Designing a minibinder for a rubrerythrin-domain protein

The target is a rubrerythrin diiron-binding domain-containing protein from Candidatus Cloacimonadota, and the sequence used may be a single domain of it. The binder is a minibinder of 94 residues.

Target sequence: MAVYSVNEIIELAVQIERNGYAFYHEATKRKGLDDRSLDFLTLLRDQELNHEKTFLNLRDDMDSTMLELSQDWDMVSSYLKTIVESRIFDSEHSAIRMATEASDLRSIVDFAITFEKDTLLFFHALNDAITNPKARQALARIINEEVSHVLRLNDFKKTII

Starting binder: GIEEAKERIDEILERTPIRFIFRMALRALFSDIDSEEDEEIAAYFFRRVMERRPELSETQLRTLQVVLAFLEEEGEEDSELVRAIREALERFRR

A model of the two together, with the target as the first chain:
Amino acid sequence: MAVYSVNEIIELAVQIERNGYAFYHEATKRKGLDDRSLDFLTLLRDQELNHEKTFLNLRDDMDSTMLELSQDWDMVSSYLKTIVESRIFDSEHSAIRMATEASDLRSIVDFAITFEKDTLLFFHALNDAITNPKARQALARIINEEVSHVLRLNDFKKTII
Amino acid sequence: GIEEAKERIDEILERTPIRFIFRMALRALFSDIDSEEDEEIAAYFFRRVMERRPELSETQLRTLQVVLAFLEEEGEEDSELVRAIREALERFRR
Repeated sequence: MAVYSVNEIIELAVQIERNGYAFYHEATKRKGLDDRSLDFLTLLRDQELNHEKTFLNLRDDMDSTMLELSQDWDMVSSYLKTIVESRIFDSEHSAIRMATEASDLRSIVDFAITFEKDTLLFFHALNDAITNPKARQALARIINEEVSHVLRLNDFKKTII
Repeated sequence: GIEEAKERIDEILERTPIRFIFRMALRALFSDIDSEEDEEIAAYFFRRVMERRPELSETQLRTLQVVLAFLEEEGEEDSELVRAIREALERFRR
């Protein structure tokens, strides 16, 4: 498992975004959410879905040169494995369970922040390995949105009484 | 303890190619910092990374700026780690 293939990397990215979608979608079902909280969680959910679509489009582009990998791929691949093994949501099922079993909205936000940090670690490591300009541009947009998620989750956390 | 952690950090950084060094710093920055010892270790790690003078992309710089904002909002405005991040960001101002 020292080297991930192009397909394996895209599937990992897709799975990360699906886990995020599943977590946020389940969170929107919580009783007692005010409209602002529901709108915010829904926005994050929908952005995770858009990120998933971006990675699926990269996968469906049959030209694997879109995801050209650097000559240091073995090192980056090993690092990516450690991130995957330590992530808070290891499946859609676990993401849903975490959202369902969270004791309160503050717990939801804390789990979300951990997820977004996991995601940033993964995408920055992936960005170290990708050389194709179009793929790097797409990844840069996703990284910027995930950075915004961390900031907004932190601000949102301050509004919870 | 803390001196042993600093020695491990130095060993890791000597083995890590400069273009990958930022993701190591980011992982340390996202760690739970629950004590003054943890903060000192994180600040040491980050300062050692920046001594290598890595070139940071715009997304890496934005991620660092957001981490700084997060730390400042958590009431750590005067911590050694916050100061180290501010100093690093000053190097990359245009």

The site is almost entirely helical. Binder helix 2 lies mainly against the target stretches D72 to S86 and K117 to D128, while binder helix 4 meets H124 and the stretch from A140 to K158. All structures and outcomes here come from computer prediction, and none is measured in an experiment.

Each step makes one substitution in the binder and is compared with the working design, the best so far, which at first is the starting binder.

Step 1. What does L26->M do in binder helix 2? Prediction: It is expected to reduce affinity, so L26 stays. Leucine packs against target L121 and H124, whereas methionine only grazes L121. Binder R62 gains a hydrogen bond to target S148, but this apparently cannot make up for losing the fit of the branched side chain.

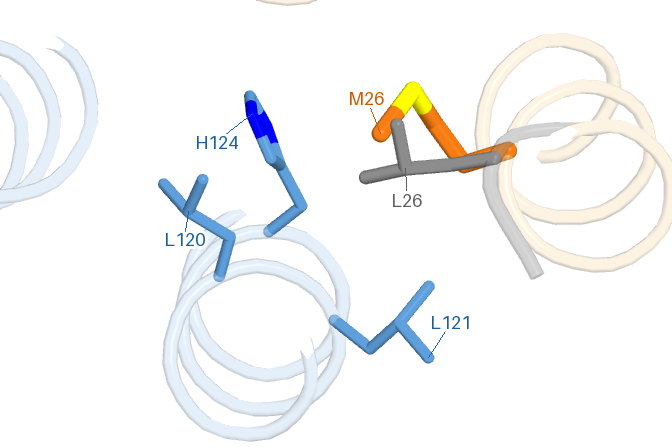
L26->M beside target L120, L121 and H124, with the old side chain in gray, the new one in orange and target residues in blue. Each close-up shows one of several predicted models, with close polar atoms joined by dashes; the description keeps to bonds found in a majority of the models.

Step 2. How does R19->K, also in helix 2, compare? Prediction: The substitution is neutral and is not kept. Arginine forms a salt bridge with target D72, while lysine hardly reaches D72 or D128. That exposed charge pair therefore seems to contribute little.

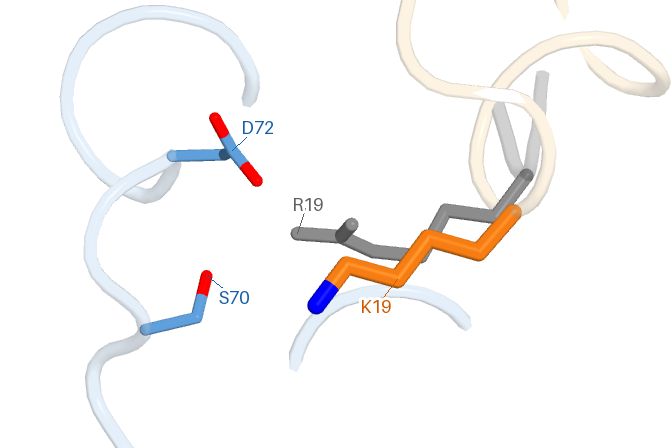
R19->K with target S70 and D72.

Step 3. What follows from F30->Y, further along helix 2? Prediction: It is severely damaging, and F30 remains. Phenylalanine rests on target K117, L120 and L121, but the tyrosine variant cannot be placed reliably on the target. With no trustworthy contacts to inspect, one can only infer that this largely nonpolar patch has no room or partner for the added hydroxyl.

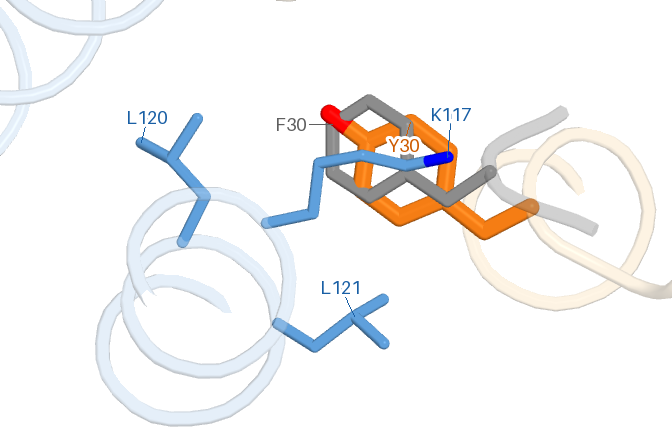
F30->Y with target K117, L120 and L121.

Step 4. How does R27->I affect helix 2? Prediction: The variant is a poorer predicted binder and is dropped. Arginine packs against target Y79 and L121 and hydrogen-bonds to T82, and isoleucine keeps only the L121 contact. Binder R23 also loses its backbone hydrogen bond to target Y79, and binder T63 its packing on H124. A short nonpolar side chain probably lacks both the reach and the polar tip needed here.

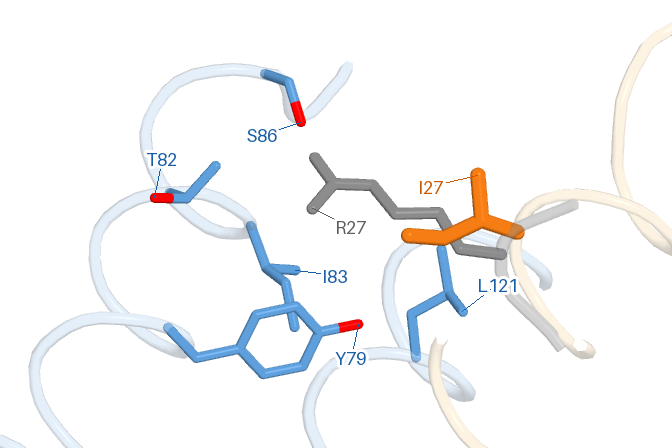
R27->I with target Y79, T82, I83, S86 and L121.

Step 5. What is the effect of F20->Y in helix 2? Prediction: It is tolerated, with no clear gain, so F20 stays. Tyrosine preserves the packing on target D72, V76 and D128, extends it to M75, and hydrogen-bonds to S70 and D72. The new bonds may merely replace ones those polar groups would make with water.

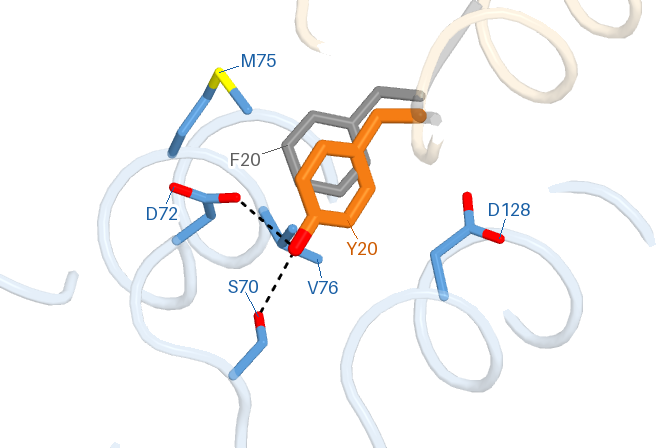
F20->Y with target S70, D72, M75, V76 and D128.

Step 6. What about R23->N, in the same helix? Prediction: It is expected to enhance affinity, and the variant becomes the working design. Arginine packs on target Y79 and A125 and forms a salt bridge with D128. Asparagine instead packs on H124 and hydrogen-bonds to D128, while the backbone hydrogen bond to Y79 persists. Nearby, binder R19 gains a hydrogen bond to the backbone of target D128, and binder F20 shifts its packing from D72 to Y79. The compact amide may let the helix settle more comfortably.

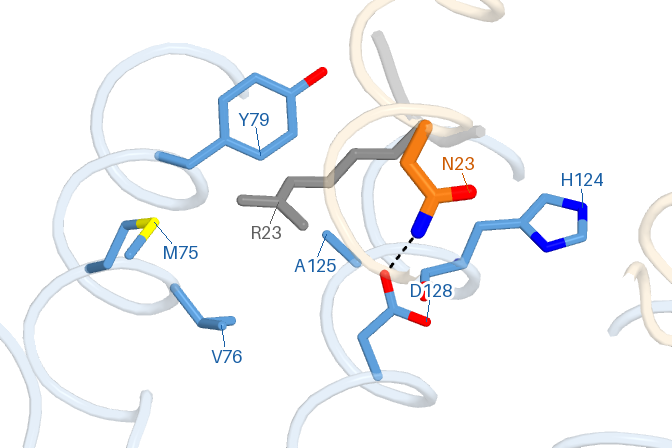
R23->N with target Y79, H124, A125 and D128.

Step 7. How does the working design respond to R27->E? Prediction: The change is deleterious, so R27 is retained. Arginine now packs on target Y79, T82 and L121 and hydrogen-bonds to T82 and S86. Glutamate still touches L121 and hydrogen-bonds to Y79, but loses T82 and S86. As with isoleucine, giving up arginine's long reach to T82 is a plausible cause.

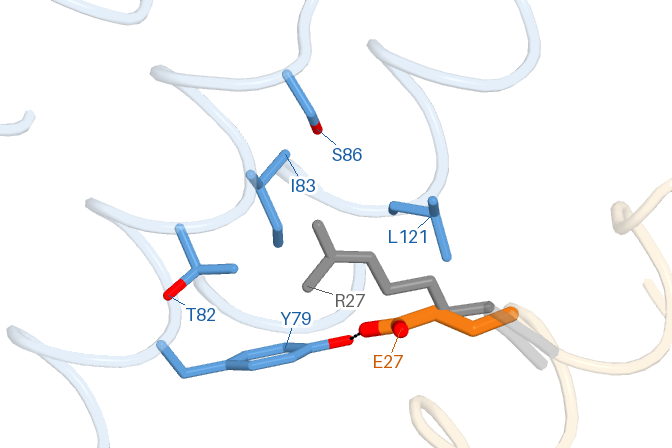
R27->E with target Y79, T82, I83, S86 and L121.

Step 8. What does T59->V do in binder helix 4? Prediction: Affinity is essentially unchanged, and T59 stays. Both side chains pack on target A140 and I143, and valine also touches H124. The two are similar in shape, which suggests that size matters more here than threonine's hydroxyl.

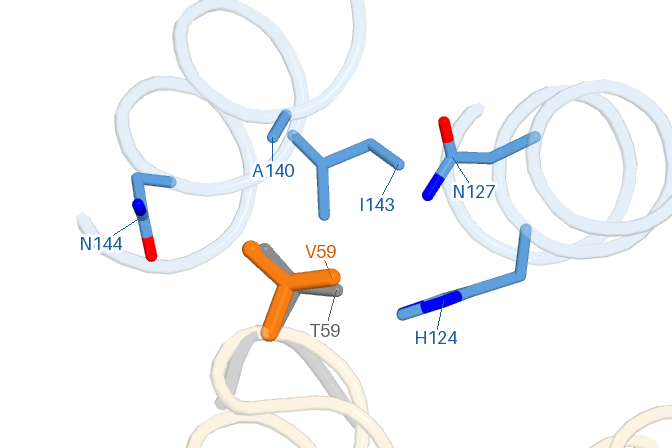
T59->V with target H124, A140, I143 and N144.

Step 9. How does F70->L, further along helix 4, fare? Prediction: It gives a better predicted binder and is carried forward. Phenylalanine packs on target I113, K117, V150 and N154, whereas leucine packs only on N154 in this model. The contacts do not explain the gain, though the rigid ring may be slightly too bulky for the space.

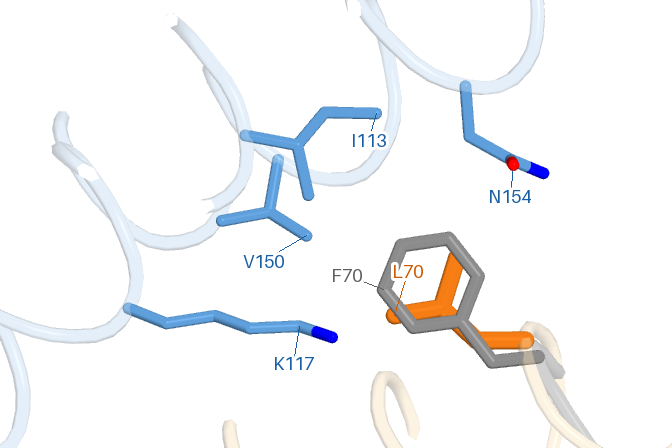
F70->L with target I113, K117, V150 and N154.

Step 10. What happens with L70->A? Prediction: Affinity is expected to fall, so L70 stays. Alanine scarcely touches target N154, which leucine packs against. Elsewhere, binder N23 and E73 gain some packing, but N23 loses a hydrogen bond to the backbone of target H124, and binder R27 loosens its hold on T82. Taken with step 9, this suggests that position 70 suits a medium-sized nonpolar side chain.

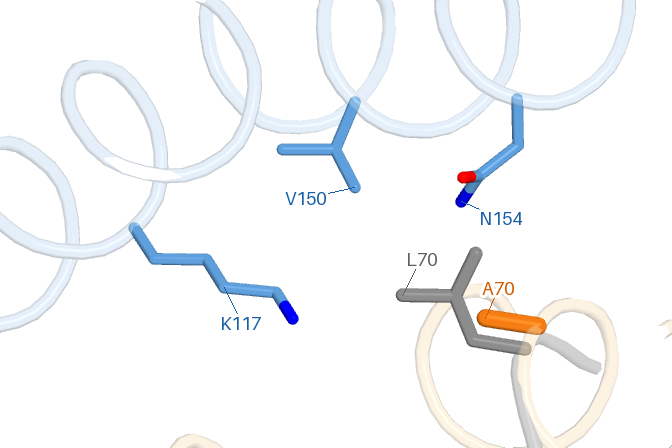
L70->A with target K117, V150 and N154.

Step 11. What comes of V66->W, in the middle of the helix 4 contact surface? Prediction: It is strongly deleterious and is discarded. Valine sits against target V147, V150 and L151. Tryptophan keeps V150 and L151 but trades V147 for K117, and binder E73 loses its hydrogen bond to target N154. The large ring probably pushes the helix out of position.

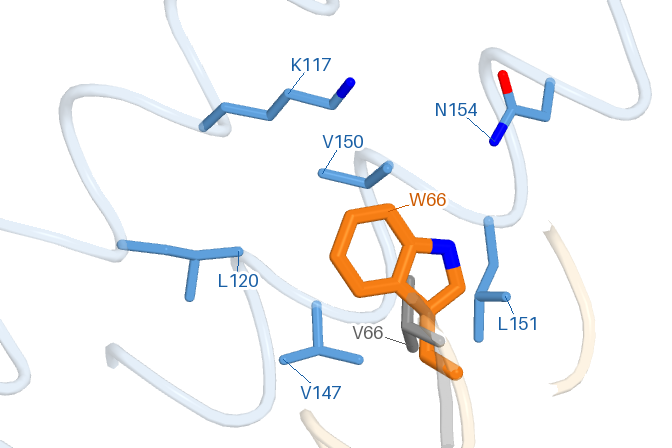
V66->W with target K117, V147, V150 and L151.

Step 12. How does E73->Y change helix 4's binding? Prediction: It is neutral, leaving the working design as it is. Glutamate hydrogen-bonds to target N154 and forms a salt bridge with K158, but lies near the like charge of D155. Tyrosine instead packs on N154, K157 and K158. New packing and relief from repulsion may balance the lost polar bonds.

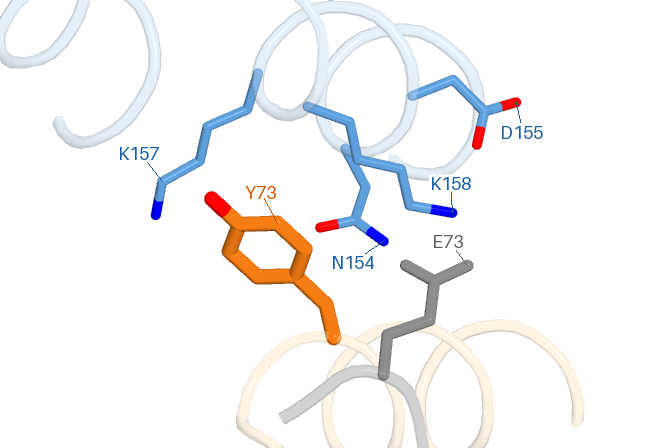
E73->Y with target N154, D155, K157 and K158.

Step 13. What does F30->L do back in helix 2? Prediction: The substitution is tolerated but brings no advantage, so F30 remains. Leucine keeps target K117 and L121 and loses L120. Binder T63 picks up packing on target V147, while binder V66 loses V150. Given the tyrosine result, a purely nonpolar side chain seems to matter more here than an aromatic ring.

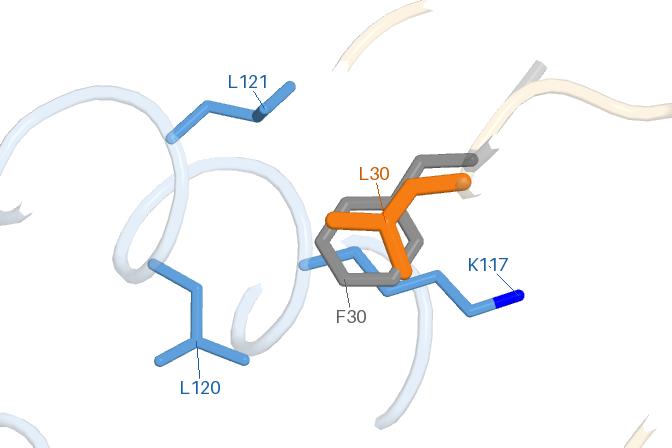
F30->L with target K117, L120 and L121.

Step 14. What is the result of E73->D? Prediction: It is beneficial, and D73 joins the working design. Aspartate retains the hydrogen bond to target N154 and the salt bridge with K158, adds packing on K158, and is still close to D155. The contacts differ too little to settle the reason, but a shorter side chain may give up less flexibility to make the same bonds.

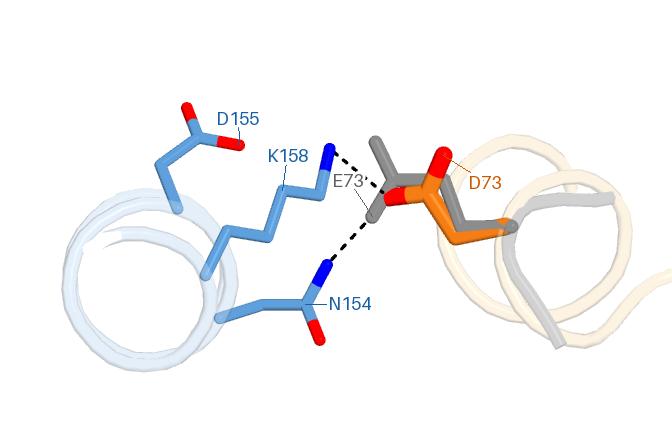
E73->D with target N154, D155 and K158.

Step 15. How does R19->G play out in helix 2? Prediction: It makes little difference to affinity and is not adopted. Arginine here hydrogen-bonds to the backbone of target D128 but sits near the positive R136. Glycine removes both the bond and the repulsion and makes only faint contact with D128. Along with the lysine result, this suggests that the side chain is dispensable for binding.

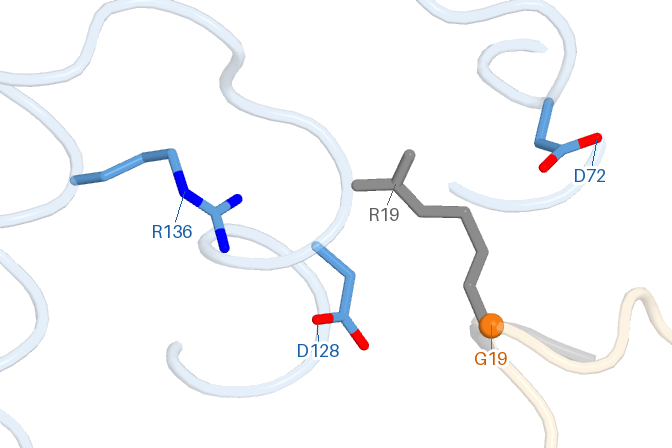
R19->G with target D72, D128 and R136.

Step 16. What does Q60->N bring to helix 4? Prediction: The effect is neutral, and Q60 stays. Glutamine hydrogen-bonds to target D128, while the shorter asparagine bonds to H124. Elsewhere, binder N23 gains contact with target A125, while binder R27 and D73 lose packing on T82 and K158, respectively. These exchanges appear to even out.

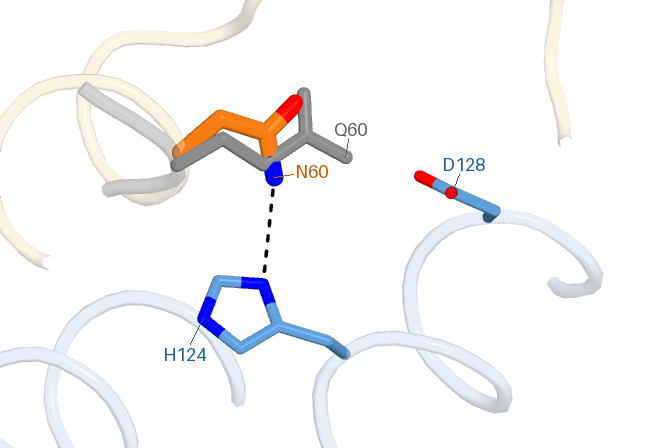
Q60->N with target H124 and D128.

Step 17. How does T63->K fare in helix 4? Prediction: It is highly damaging, so T63 is kept. Threonine both packs against and hydrogen-bonds to target H124, whereas the lysine variant yields no reliable binding arrangement. A long, charged side chain is probably hard to accommodate at this central spot.

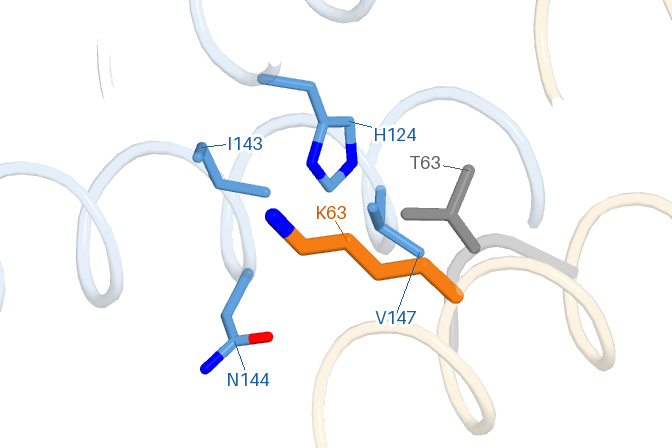
T63->K, with the variant laid onto the earlier design's pose, beside target H124, I143, N144 and V147.

The best design overall combines R23->N, F70->L and E73->D. It is a far better predicted binder than the start, and its interface is modelled with confidence.

Final binder: GIEEAKERIDEILERTPIRFIFNMALRALFSDIDSEEDEEIAAYFFRRVMERRPELSETQLRTLQVVLALLEDEGEEDSELVRAIREALERFRR

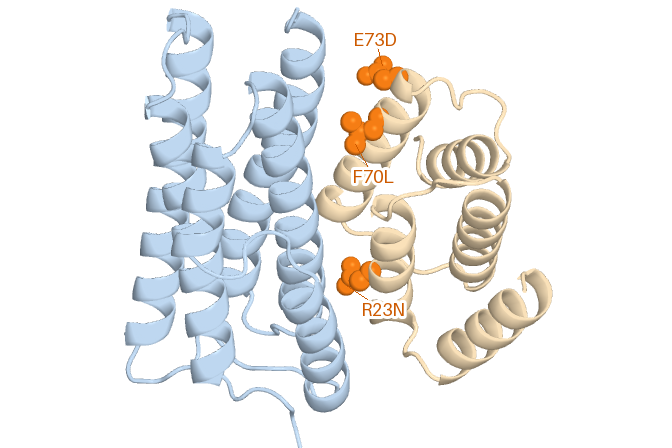
The final complex, with the target in pale blue, the binder in pale orange and the side chains that differ from the start as orange spheres.

For this target, the predictions favor a closely fitted, largely nonpolar center with well-placed polar bonds around it. On binder helix 2, they favor leucine at 26 against target L121 and H124, and phenylalanine or leucine at 30 against K117 and L121. Position 23 does better with a compact asparagine bonding to target H124 and D128, while 27 needs arginine's reach across Y79 to T82.

On binder helix 4, they favor threonine at 63 against target H124, a small valine at 66 against V147, V150 and L151, and a medium-sized leucine at 70 by V150 and N154. Aspartate is preferred at 73, where it meets target N154 and K158. Binder positions 19, 20, 59 and 60 accept the alternatives tried without predicted gain.

The predictions argue most strongly against a hydroxyl on the ring at binder position 30, a long charged side chain at 63 and a bulky ring at 66. They also disfavor methionine at 26, isoleucine or glutamate at 27, and trimming 70 down to alanine.